Side-chain swaps in a minibinder against a bacterial four-helix bundle protein

The starting design was a 79-residue minibinder that lay with its second and fourth helices against the target, a bacterial four-helix bundle protein. All structures and effects on binding described here were inferred by computation, and none was measured.

Target sequence: MKHHKQLEVWKRSVALAGAIYSVTRGFPPEEKYGLTSQMCRAAVSIASNIAEGAARQTLKEFIHFLHISSGSASELDTQIEIAKLINMGHSENLLKAQQDLSQISRMLKGLIRSLEKRR

Starting design: DPFLDSMDDEEWRIFFRVGFKLVKLFVEKGYTKKQLREFVERYIEANGGTPRARKAAQAALKMMLPFVDAYLKEIGASN

Co-folded model of the target and the binder:
Amino acid sequence: MKHHKQLEVWKRSVALAGAIYSVTRGFPPEEKYGLTSQMCRAAVSIASNIAEGAARQTLKEFIHFLHISSGSASELDTQIEIAKLINMGHSENLLKAQQDLSQISRMLKGLIRSLEKRR
Amino acid sequence: DPFLDSMDDEEWRIFFRVGFKLVKLFVEKGYTKKQLREFVERYIEANGGTPRARKAAQAALKMMLPFVDAYLKEIGASN
């Protein structure tokens, strides 16, 4: 199935975005335009760039958007680490989100490598 | 999923394009499930109402709705 890997990583990234919105609801209201906003934006960007790349017509464009998505995953990982460091939010839910993010990041790197071999 | 397995490359492009819009509408704009369904119908009509557009756009909605349900249940929202 030629689109199975794209679909799976996209589904997981959408689920992660939901989890990030849920966990950041527990953040202090003063973070609404700070860490909460940054984490939610980064999480949405992962899913959005996978879908944008998959909708493009060329393999080169697809790989480009997957790299942008991977960059957003790295950004979110750092933001989760910051949230954990300053004891913000429920630590168990942050750890779970980070585990899910790690899986997505590995899937993105694998997909990029697979597509680069086809060029 | 046999339905997804039957999609050609152009149908997959439509699927992901619609999926991109659904993610943005739900997460950024707070669309309800009813509003997401209405968006998909408008998208299909704007693209000629063809079987191809309907198949792919409905598939994207089908994939999105369970995630919406799980998210809404987790935060206790009702729309």

On binder helix 2, Trp12 and Phe15 rested on the target's His3 and Leu7, Arg13 reached toward a target loop, and Phe16 sat between two target helices. Binder residues Phe20, Val23 and Val27 extended this strip to the target's Tyr21. From helix 4, Met64, Phe67, Tyr71 and Ile75 covered the target surface from Lys11 to Ser22.

Trial 1 made the swap Phe16Gln, replacing a ring that touched the target's Gln6, Trp10, Ala51 and Ala54. It was expected to hurt binding greatly. No reliable pose emerged, perhaps because a polar amide could not stand in for a ring on this largely nonpolar patch.

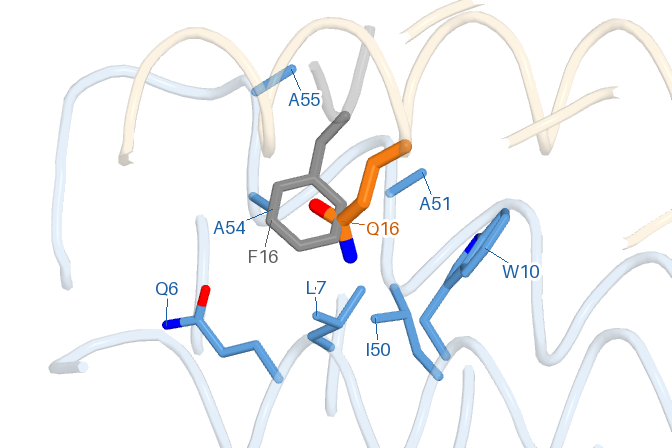
Phe16Gln near target Gln6, Trp10, Ala51 and Ala54, with the old side chain in gray, the new one in orange and target residues in blue. Here and below, any dashes link polar atoms that lie close in one sampled model; only those that persist from model to model count as bonds in the text.

In trial 2, Asp9Leu changed a helix 2 residue that grazed the target's His3. This swap was expected to hurt. The binder's placement became uncertain, and one possible reason was the loss of an acid near the target's basic amino terminus.

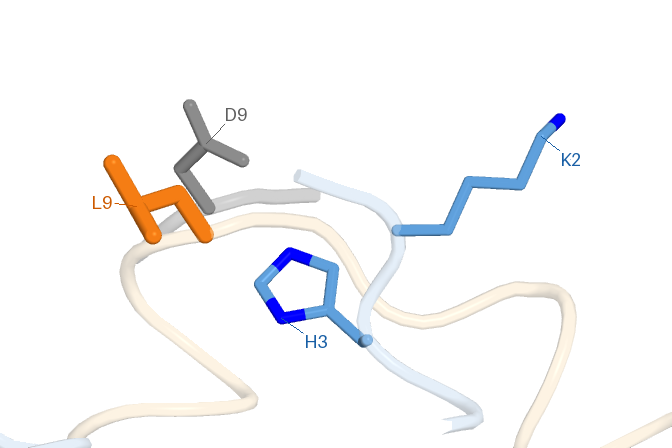
Asp9Leu beside target Lys2 and His3.

Trial 3, Val23Ala, shortened a side chain lying against the target's Trp10. Predicted binding stayed about the same. The alanine only brushed target Val14, while binder Trp12 and Phe16 gained contact with target Leu7, suggesting that the valine's bulk was dispensable.

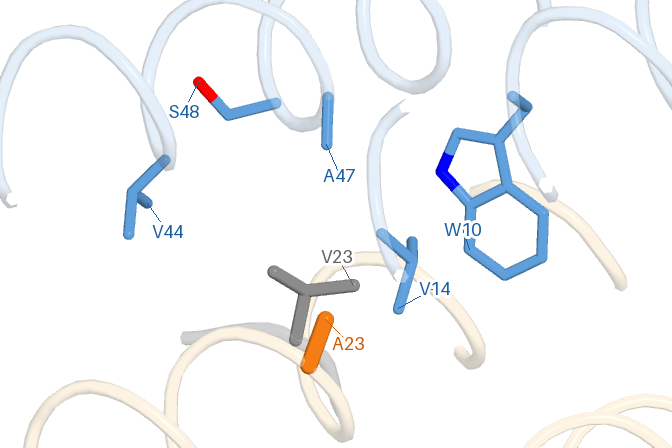
Val23Ala among target Trp10, Val14, Val44, Ala47 and Ser48.

Trial 4 introduced Leu4Phe in helix 1, where the leucine just reached the target's Leu7. The swap was expected neither to help nor to hurt. The ring settled onto that target leucine, but contacts elsewhere were both gained and lost, possibly cancelling out.

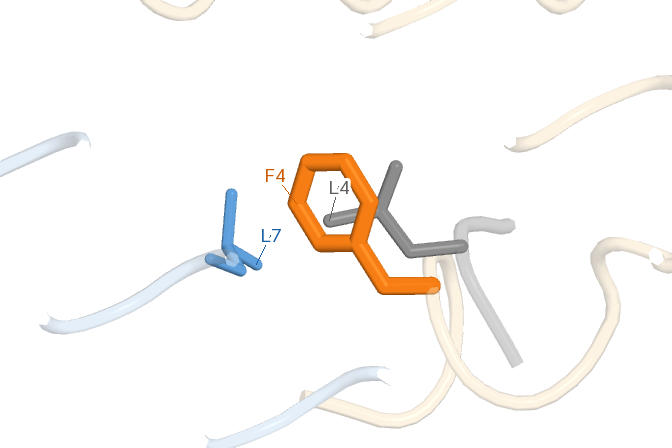
Leu4Phe beside target Leu7.

Trial 5, Phe16Arg, put a charged side chain in place of the ring contacting target Gln6, Trp10, Ala51 and Ala54. The change was expected to hurt. The variant could not be placed with confidence, plausibly because burying a charge between tryptophan and alanines is costly.

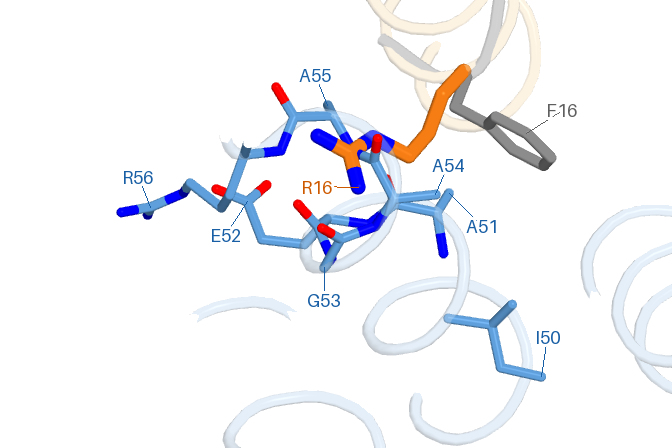
Phe16Arg laid onto the earlier design's pose, near target Ala51, Ala54 and Ala55.

In trial 6, Phe67Pro removed a helix 4 ring spanning the target's Lys11, Val14 and Ala15. Little change in binding was expected. Proline kept the latter two contacts, which may have sufficed despite its tendency to disturb helices.

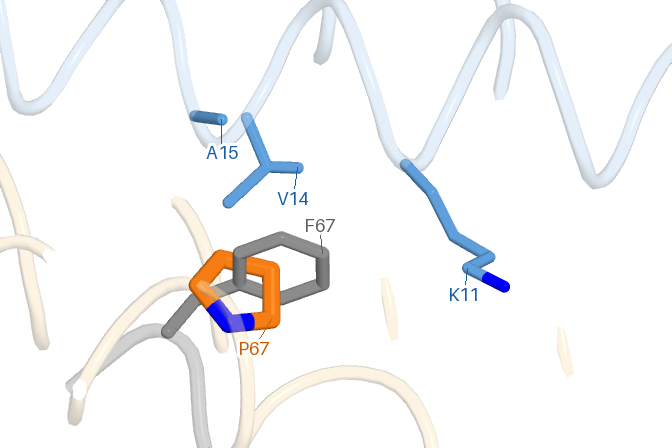
Phe67Pro with target Lys11, Val14 and Ala15.

Met64Ser, in trial 7, replaced a methionine resting on the target's Val14. The predicted effect was neutral. Serine made only glancing contact with target Trp10, and added packing by the binder's Trp12, Phe15 and Phe16 may have compensated.

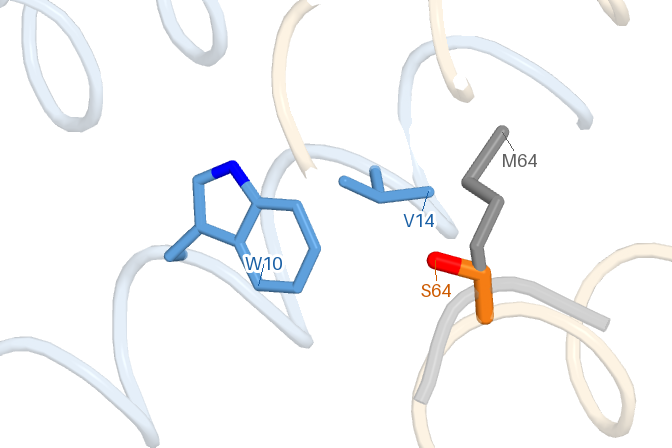
Met64Ser near target Trp10 and Val14.

Trial 8 made Arg13Phe, where the arginine lay along the target's Ala55 and Gln57. It was expected to hurt binding. No dependable pose remained to show why, though the polar edge of the target loop may suit a flexible, charged side chain better than a ring.

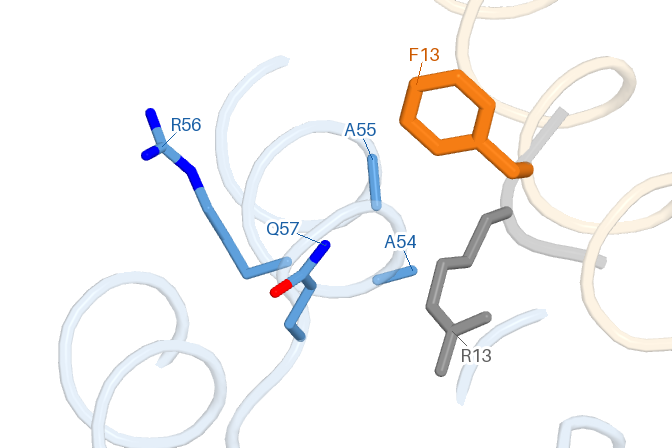
Arg13Phe beside target Ala54, Ala55, Arg56 and Gln57.

In trial 9, Tyr71Ser took away the ring covering the target's Gly18. Modelled binding was essentially unchanged. Serine made no lasting contact with the target, so the tyrosine probably contributed little in this setting.

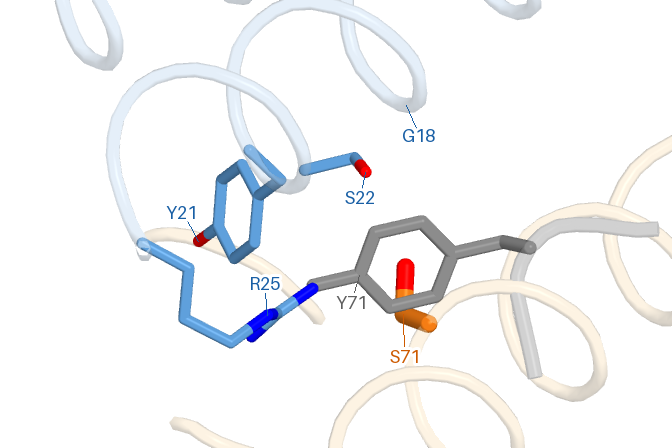
Tyr71Ser with target Gly18, Tyr21, Ser22 and Arg25.

Trial 10 combined Arg13Leu, at the contact with target Ala55 and Gln57, and Phe15Leu, at the contact with target Leu7. Together they were expected to hurt. The pose was unresolved. Loss of the arginine would fit trial 8, but neither swap could be blamed alone.

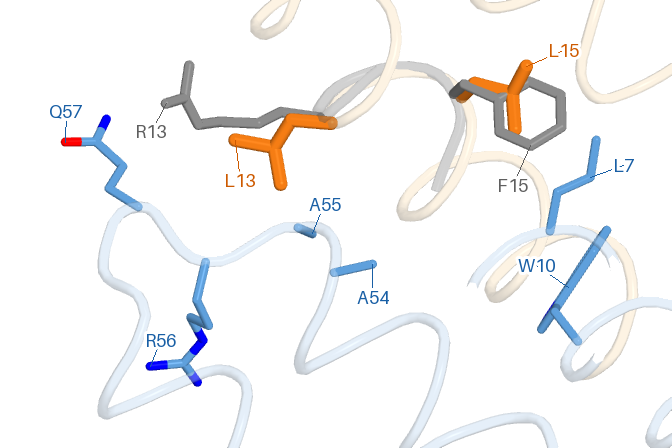
Arg13Leu and Phe15Leu laid onto the earlier design's pose, near target Leu7, Trp10, Ala55 and Gln57.

Trial 11 paired Asp9Glu, at the light contact with target His3, with Phe67Val, over target Lys11, Val14 and Ala15. The pair was expected to make little difference, leaving the start as the best design so far. Glutamate formed a hydrogen bond to target His3, while valine only skimmed target Val14. A gain may have offset a loss, or both swaps may have been harmless.

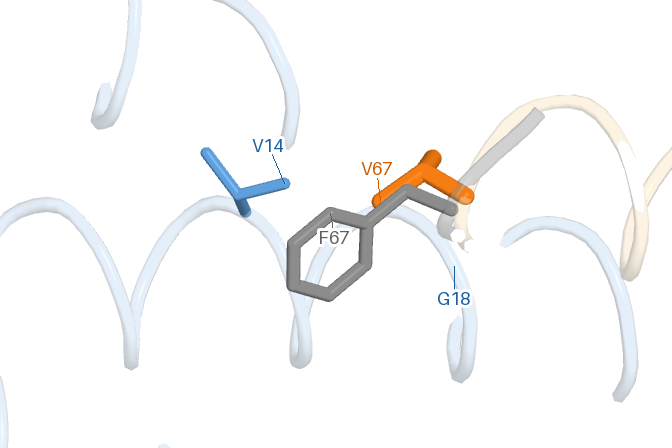
Phe67Val near target Val14 and Gly18, with the old binder laid onto the new pose.

Trial 12 made two swaps in helix 4, Met63Val and Ile75Asn. The methionine had no consistent target contact, and the isoleucine touched target Ser22. The combination was expected to help greatly, and it became the best design so far. Val63 now met the target's Lys11 and Asn75 its Arg25, while the binder's Trp12, Phe15 and Phe16 added packing around target Leu7 and Trp10. Valine could suit the lysine's hydrocarbon stem, and an amide the polar arginine, but their separate contributions were unknown.

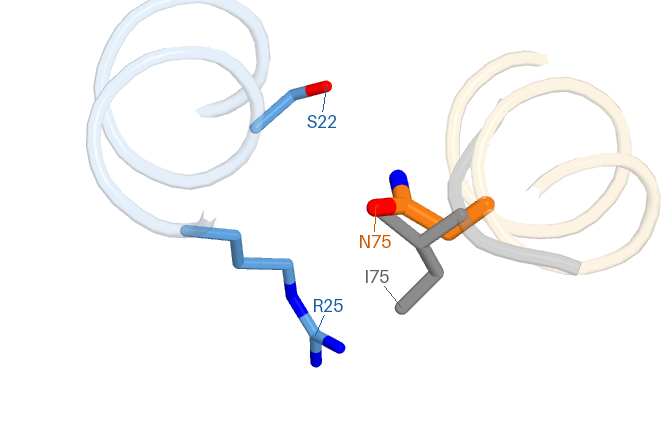
Ile75Asn beside target Ser22 and Arg25.

On that background, trial 13 introduced Glu28Pro in helix 2, where the glutamate touched target Val44. This swap was expected to help and was carried forward. Proline lay against target Tyr21, although binder Val27 lost its backbone hydrogen bond to that tyrosine and binder Phe16 lost contact with target Leu7 and Ala55. Favorable packing of proline against an aromatic ring may have outweighed those losses.

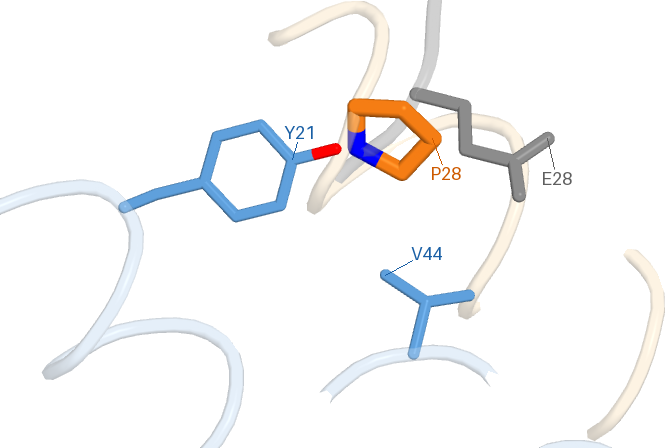
Glu28Pro with target Tyr21 and Val44.

Trial 14, Phe16Thr, shrank the side chain seated among target Gln6, Trp10, Ala51 and Ala54. Relative to the best design so far, it was expected to hurt severely. Threonine reached only target Ala54 and Ala55. Binder Trp12 gained a hydrogen bond to target Gln6, but binder Arg13 parted from target Gln57 and binder Asn75 lost a hydrogen bond to target Ser22. The small side chain apparently could not bridge the two target helices.

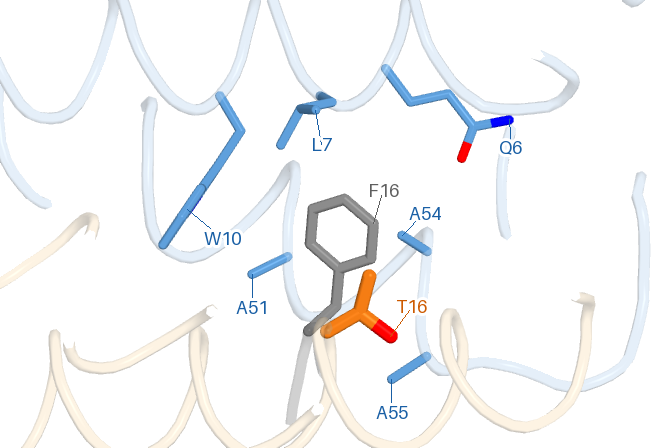
Phe16Thr among target Gln6, Trp10, Ala51, Ala54 and Ala55.

In trial 15, Val27Phe enlarged a residue that by then touched target Ala17 and Tyr21. It was expected to help substantially, giving a new best design so far. The ring kept both contacts and also covered target Gly18, probably filling the hollow that glycine leaves on a helix surface. Binder Phe16 regained target Leu7 and Ala55, and binder Tyr71 met target Tyr21.

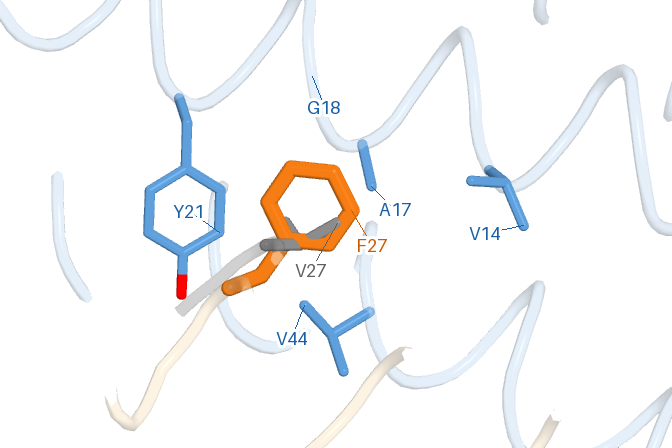
Val27Phe with target Ala17, Gly18 and Tyr21.

Trial 16, Phe27Tyr, added a hydroxyl to the ring over target Ala17, Gly18 and Tyr21. Predicted binding held level, and phenylalanine was retained. Tyrosine kept the packing and formed hydrogen bonds to the target backbone at Val14 and Gly18, which perhaps only repaid the cost of removing the hydroxyl from water.

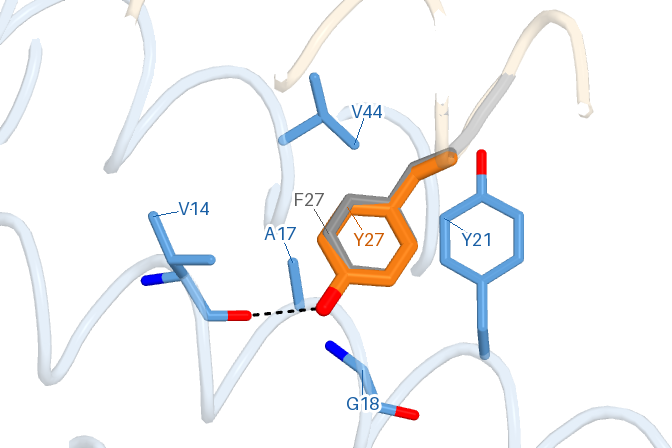
Phe27Tyr with target Val14, Ala17, Gly18 and Tyr21.

Trial 17 joined Phe20Leu, at the contact with target Ser48 and Glu52, to Phe27Trp, over target Ala17, Gly18 and Tyr21. The pair was expected neither to help nor to hurt and was not kept. Both new side chains retained their predecessors' partners, suggesting some tolerance of size at each position.

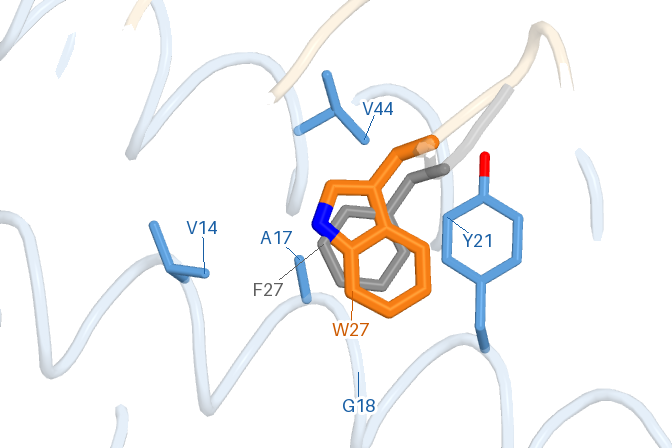
Phe27Trp in trial 17, near target Ala17, Gly18 and Tyr21.

Trial 18 made Phe27Trp alone, again replacing the ring on target Ala17, Gly18 and Tyr21. Expected binding roughly matched that of the best design so far, which stayed in place. Tryptophan additionally reached target Val14 while binder Met64 lost it, so the larger ring may simply have traded one contact for another.

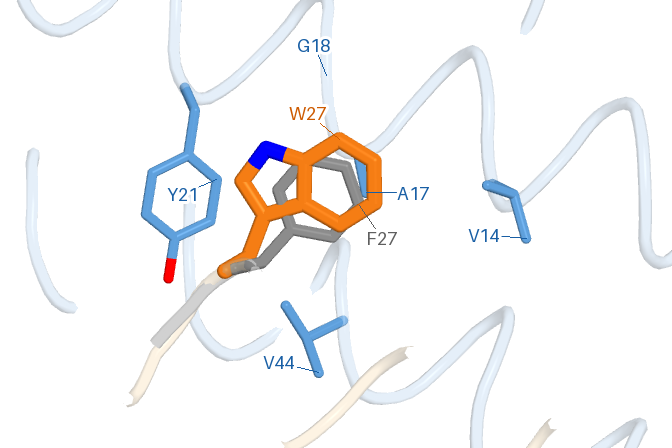
Phe27Trp in trial 18, near target Val14, Ala17, Gly18 and Tyr21.

The best design overall came from trial 15 and carried Val27Phe, Glu28Pro, Met63Val and Ile75Asn. It was predicted to bind far better than the start, with a confidently modelled interface.

Final design: DPFLDSMDDEEWRIFFRVGFKLVKLFFPKGYTKKQLREFVERYIEANGGTPRARKAAQAALKVMLPFVDAYLKENGASN

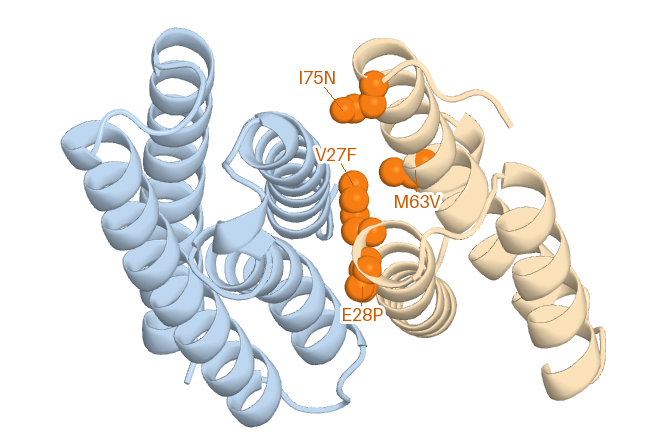
The final complex, with the target in pale blue, the binder in pale orange and side chains that differ from the start as orange spheres.

The predictions favored a binder with two aromatic anchors on helix 2. One was Phe16, bridging the target's Trp10 and the alanines of the neighboring helix. The other was position 27, over target Ala17, Gly18 and Tyr21, where phenylalanine, tyrosine and tryptophan served about equally. They also favored binder Pro28 against target Tyr21 and, as a pair, binder Val63 and Asn75 against target Lys11 and Arg25.

At the polar edge, the predictions supported keeping binder Arg13 by the target loop and an acid at binder position 9, which in the final model formed a salt bridge with target Lys2 and a hydrogen bond to target His3. Binder positions 23, 64, 67 and 71 each tolerated a smaller side chain in the starting design. The swaps to avoid were those putting polar or charged residues at position 16, or hydrophobic ones at positions 9 and 13.